Designing a nanobody against a bacterial HEAT repeat domain-containing protein

Target sequence: MFRTTSHDSALEKEEVLYRQLGSLDAEQVAVALLELSRGDVNLERAAATCLQYLNDEDRCVRQCAVNSLTVLARRGAPLDLRATIYTLQRISMNGDDLNGSIPDALVVLQGIHLSRERWVQPLQDDYA

Starting nanobody, numbered sequentially along the chain: QVQLVESGGGLVQAGGSLRLSCAASGSISNIEFIGWYRQAPGKQRELVAVISSDGSIGYADSVEGRSTISSDNAKNTVYLQLSSLKPEDTAVYYCNAVKNEDPDGYGFSVYWGQGTQVTVSS

Predicted starting complex, target first:
Amino acid sequence: MFRTTSHDSALEKEEVLYRQLGSLDAEQVAVALLELSRGDVNLERAAATCLQYLNDEDRCVRQCAVNSLTVLARRGAPLDLRATIYTLQRISMNGDDLNGSIPDALVVLQGIHLSRERWVQPLQDDYA
Amino acid sequence: QVQLVESGGGLVQAGGSLRLSCAASGSISNIEFIGWYRQAPGKQRELVAVISSDGSIGYADSVEGRSTISSDNAKNTVYLQLSSLKPEDTAVYYCNAVKNEDPDGYGFSVYWGQGTQVTVSS
């Protein structure tokens, strides 16, 4: 079994992306979010990270976070789709749809949610 | 590159039925979802029903039990059958498509039709 070198290289690339997210350069942060969404990475960690950047002060970073989260959802990242959809709807109603990125993301996330409702925690819908 | 044309809207009395059609043309390979949305005056556009490329179907709570989405792949058309129509179903109905644009990079595009008016009189 000689998969260790390829696996170790993927882990190194993933951690480089997380270090790049600490950059003071918003463009580098935005690029790192997009690369994270497409990389051979832990999907749960990546999705949780993109959720955090939805509130970034830089508008381009917020837009890339939305786009990256949408890519991760399409890849099957474990997400609370109901909560994520609600969050994006609130951002859009507060006046910034990020140049159409939020409406497009909502189409994709709502489609996944309604067509594959089993992704949401099915046994907990009854609790207020 | 994808054109979507809705049809089948009109005026109908409460309790009636309509069948909406969404005809897709252009570069229609790799469409992952086709959905129906509606927008009533003064309200936000809301998802009504979706059909995915793997055949999965979902309905919004507001129309579940009163709607059926289906496809005719030979005609590249998706249908939304609405029944037991209520005045609150009055809206412009839009179809959309989500297309996979980059199989290696998970890129996508969203396309919209121009809409068809449904008016349910009481």

All structures here are computed models, and all binding outcomes are predictions drawn from them, not measurements.

Is a variant with E to H at position 32 and V to H at position 110 a stronger or weaker binder than its parent, the best design so far? Prediction: much weaker. In the parent, CDR1's E32 forms a salt bridge with target R74, and CDR3's V110 rests against target D104 and V107. Histidine offers neither a negative charge nor valine's compact shape, but the variant cannot be placed reliably, so the cause is uncertain.

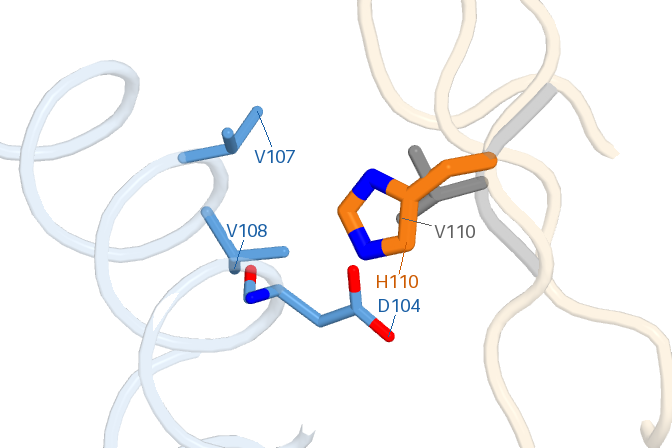
V to H at position 110 near target D104, V107 and V108, with the old side chain gray, the new one orange and target residues blue. Here and below, any dashes link polar atoms that lie close in one sampled model; some don't hold up in repeat predictions, and the text doesn't count them.

Are G to A at position 58 and V to R at position 110 expected to increase binding, decrease it or leave it unchanged? Prediction: greatly decreased. CDR2's G58 only grazes target L114 and S115. Again no dependable pose emerges. Both variants enlarge position 110, hinting at limited room, though neither isolates that replacement.

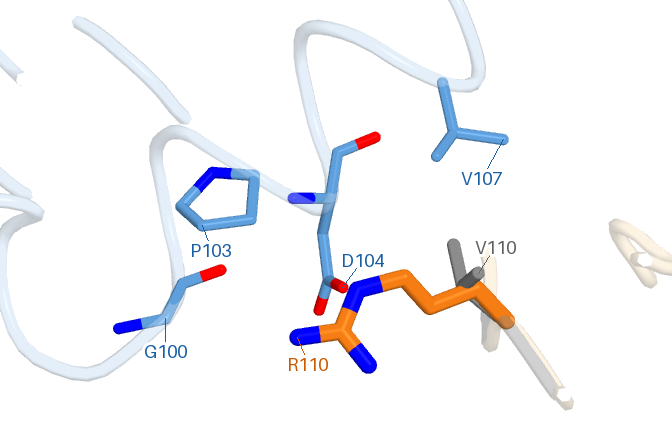
V to R at position 110, overlaid on the parent's pose, near target P103, D104 and V107.

A colleague thinks G to L at position 105 weakens binding; do the models agree? Prediction: no, it binds more strongly. The CDR3 glycine has no lasting contact, whereas leucine lies against target R38 and adds a backbone hydrogen bond to it. Covering arginine's hydrocarbon stem plausibly outweighs the lost contact between binder S56 and target S115. This variant becomes the parent.

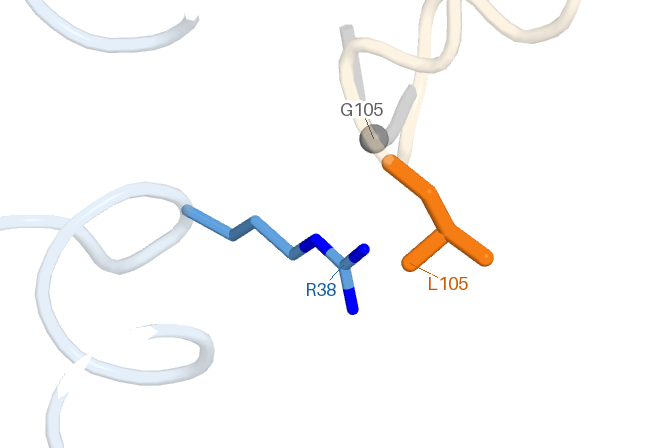
G to L at position 105 beside target R38.

Does binding get worse or better with F to Y at position 108? Prediction: worse, most likely. Either CDR3 ring contacts target T70, R74 and V108, but the pose shifts, separating binder F33 from target V107 and V108, and binder Y106 from target R38. The added hydroxyl may be hard to accommodate.

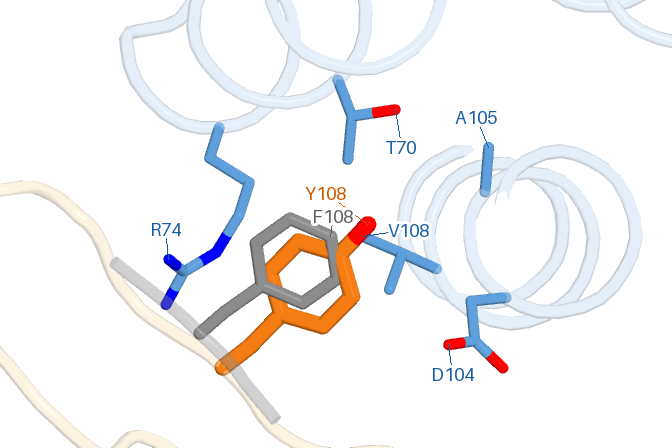
F to Y at position 108 among target T70, R74, D104 and V108.

Would V to Y at position 50 with L to E at position 105 raise or lower predicted binding? Prediction: lower it sharply. CDR2's V50 sits on target L114 and S115; tyrosine meets L114 and W119 in a shifted pose. Glutamate, despite its complementary charge, loses both of leucine's interactions with target R38. New framework contacts with target P103 and V107 apparently cannot compensate.

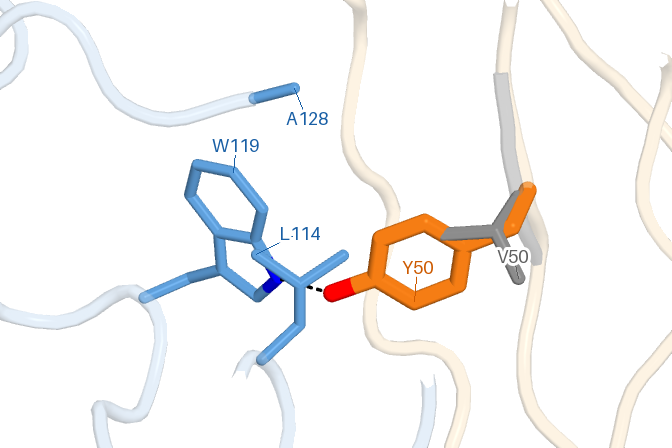
V to Y at position 50 near target L114 and W119, with the parent overlaid on the new pose.

Is the variant with S to R at position 52 and Y to T at position 59 stronger or weaker than the parent? Prediction: stronger. In CDR2, arginine reaches target S115, where serine had no stable contact. Y59 brushes target L114 and R118, threonine only L114. Binder F108 also gains contact with target D104. Arginine's reach may help, but the credit cannot be divided. Both replacements are kept.

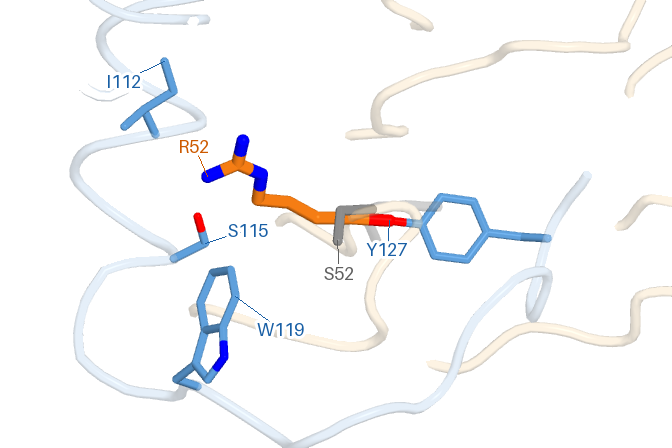
S to R at position 52 near target I112, S115 and W119.

How would you classify the effect of E to Q at position 32 on binding? Prediction: decreased. The salt bridge with target R74 fades to a glancing contact, while binder L105 loses target R38 and binder V50 loses target G111. Glutamine is similar in size but neutral, so charge probably matters here.

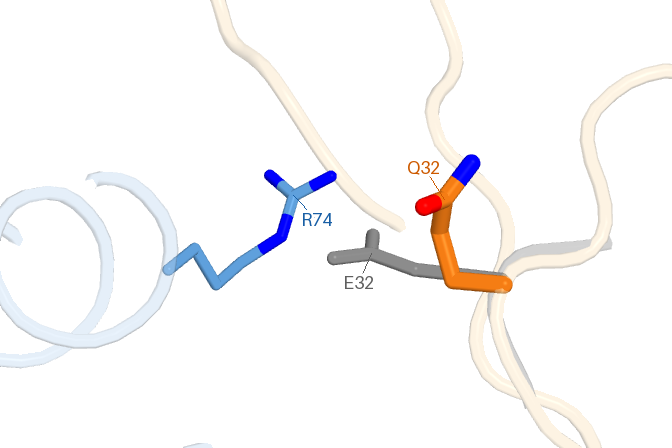
E to Q at position 32 beside target R74.

Is a colleague right to expect poorer binding from V to S at position 50? Prediction: yes, far poorer. Valine covers target G111, L114 and S115, whereas small, polar serine scarcely reaches L114. The pose shifts, and binder L105 leaves target R38 for R74. This helical patch seems to need nonpolar cover.

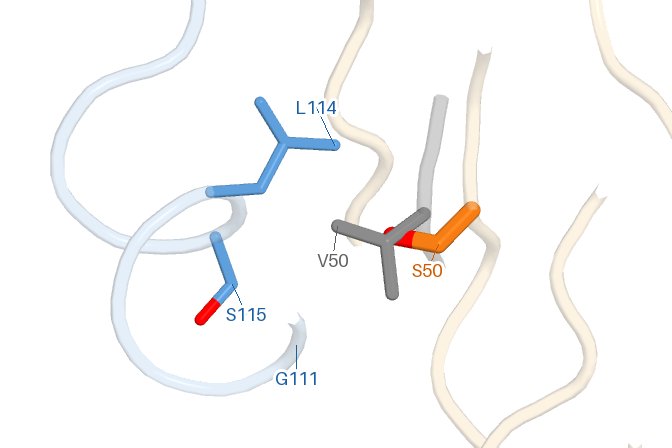
V to S at position 50 facing target G111, L114 and S115.

Will binding be worse or better with I to L at position 57? Prediction: most likely neither. The CDR2 isoleucine leans on target R118; leucine, in a shifted pose, skims L114, S115, R118 and W119. Their similar size and chemistry may make them interchangeable. The parent stays.

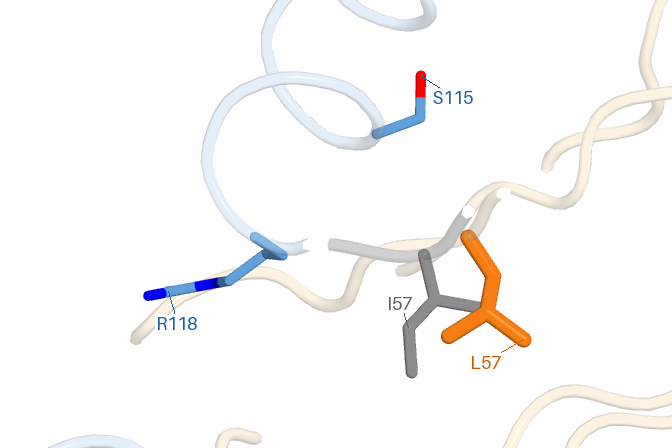
I to L at position 57 near target S115 and R118.

Should I to D at position 51 with G to Y at position 58 raise or lower binding? Prediction: lower it greatly. In CDR2, neither residue at 51 holds a target contact, while Y58 presses on the target L114 that glycine only grazed. The pose moves, costing binder F33 its contacts with target V107 and V108, and framework L47 its contact with Q110. Aspartate might disturb the nanobody's core, or tyrosine might crowd the interface.

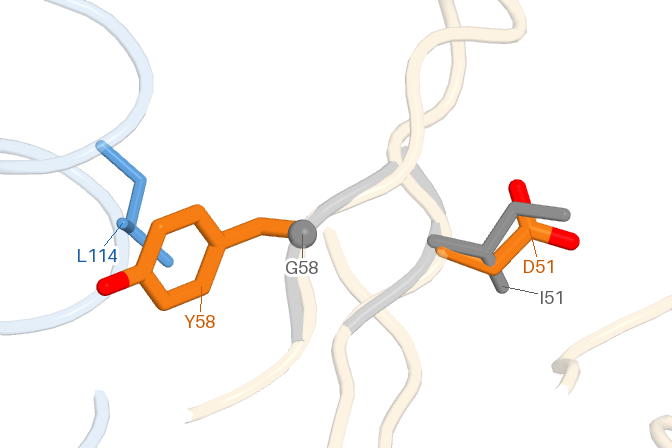
G to Y at position 58 and I to D at position 51, with target L114 and the parent overlaid on the new pose.

Do D to L at position 54 and Y to F at position 106 make a stronger or weaker binder? Prediction: weaker. CDR2's D54 has only faint contacts with target V120 and P122, and leucine has no steady ones. CDR3's Y106 contacts target R38, V71 and R75 and makes a backbone hydrogen bond with R74; phenylalanine keeps only V71. Binder N100 gains a hydrogen bond to target R74, but L105 stops packing against R38. The hydroxyl may help seat the loop, though it is not tested alone.

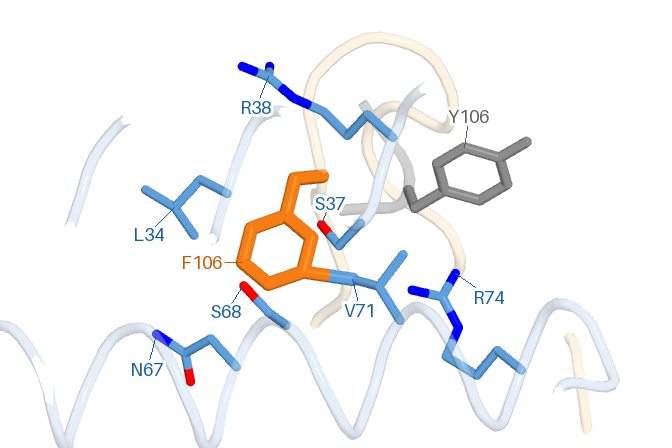
Y to F at position 106 near target R38, V71 and R74.

Is binding increased, decreased or unchanged by V to S at position 50 with V to F at position 110? Prediction: greatly decreased. The valines cover target G111, L114 and S115, and D104 and V107, respectively; without them, no reliable pose forms. Serine alone already causes a large predicted loss, so little can be concluded about phenylalanine.

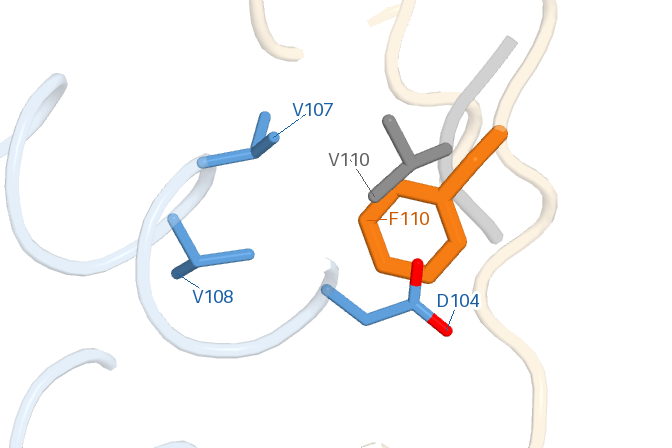
V to F at position 110 near target D104, V107 and V108.

Would you agree with a colleague that S to R at position 56 weakens binding? Prediction: no, binding is comparable. The CDR2 serine lightly touches target S115 and V120, while arginine lies against W119 in a target loop. Arginine can pair well with aromatic rings, yet this contact brings no clear predicted gain, and it is not kept.

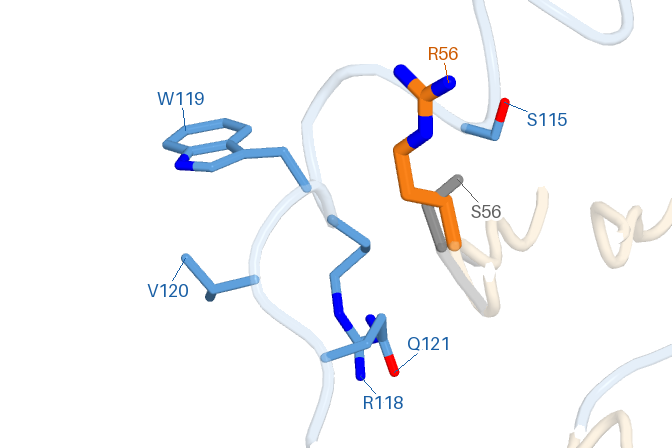
S to R at position 56 near target S115, W119 and V120.

Does binding worsen or improve with F to M at position 33 and G to E at position 107? Prediction: it most likely improves. CDR1's F33 covers target V107, V108 and G111, methionine only G111. CDR3's G107 grazes target R74, and glutamate grazes both R38 and R74. Framework Y37 loses its hydrogen bond to target Q110. These contacts do not explain the gain, although a negative charge near two arginines could help. Both replacements pass into the parent.

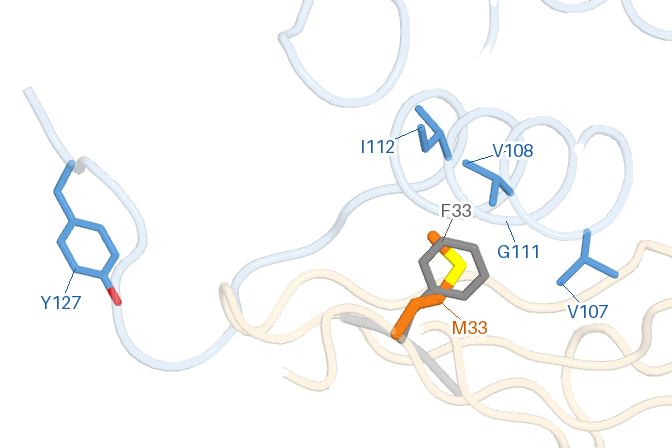
F to M at position 33 near target V107, V108 and G111.

Would N to L at position 100 with L to W at position 105 raise or lower binding? Prediction: lower it, most likely. CDR3's N100 hydrogen-bonds to target R74, which leucine's side chain cannot do. Tryptophan still lies against target R38 but loses the backbone hydrogen bond, and binder F108 comes away from target R74. Either replacement could be loosening the hold on these arginines.

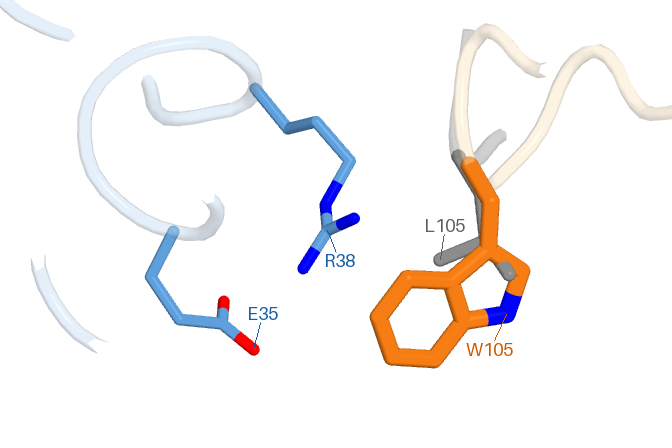
L to W at position 105 near target E35 and R38.

On the current parent, does I to L at position 57 give a stronger or weaker binder? Prediction: neither, about on par. Both residues merely skim target L114, S115 and R118, with isoleucine also brushing W119 and V120. Little seems to depend on this choice, and isoleucine stays.

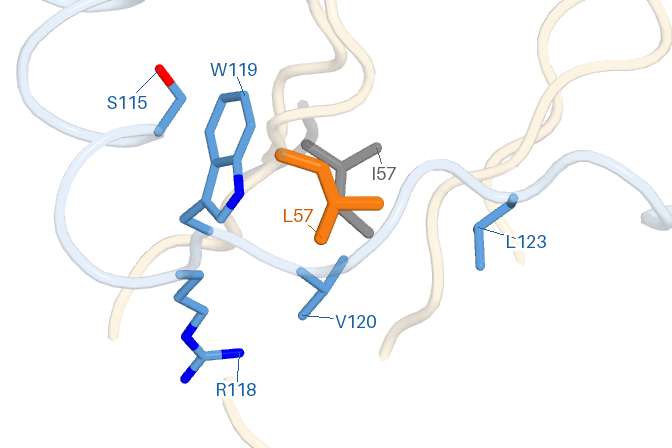
I to L at position 57 near target S115, R118 and W119.

The best design overall carries F to M at position 33, S to R at position 52, Y to T at position 59, G to L at position 105 and G to E at position 107. It is predicted to bind far better than the start, with a confidently modeled interface.

Final sequence: QVQLVESGGGLVQAGGSLRLSCAASGSISNIEMIGWYRQAPGKQRELVAVIRSDGSIGTADSVEGRSTISSDNAKNTVYLQLSSLKPEDTAVYYCNAVKNEDPDLYEFSVYWGQGTQVTVSS

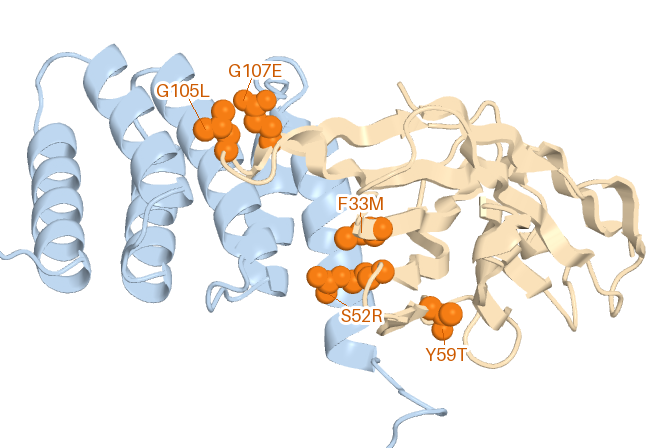
The final complex, with the target pale blue, the binder pale orange and side chains that differ from the start as orange spheres.

The predictions favor a binder that holds the target's arginines while covering its nonpolar helical surface. Target R74 takes a negative charge from binder E32 and hydrogen bonds from N100 and the Y106 backbone. Target R38 suits leucine at binder position 105, with aromatic Y106 and F108 covering the neighboring surface. In the final model, framework D61 and E64 also form salt bridges with target R118.

Along the target helix from D104 to S115, the models favor compact, nonpolar valines at binder positions 50 and 110, supported by L47, V98 and W112. R52 with T59, and M33 with E107, are supported only as pairs, while positions 56 and 57 tolerate the replacements tried. The clearest things to avoid are neutralizing position 32, putting a small polar residue at 50 and adding a hydroxyl at 108. Larger residues at 50, 58 or 110, and removing the hydroxyl at 106, also look unfavorable, though each is seen only alongside another replacement.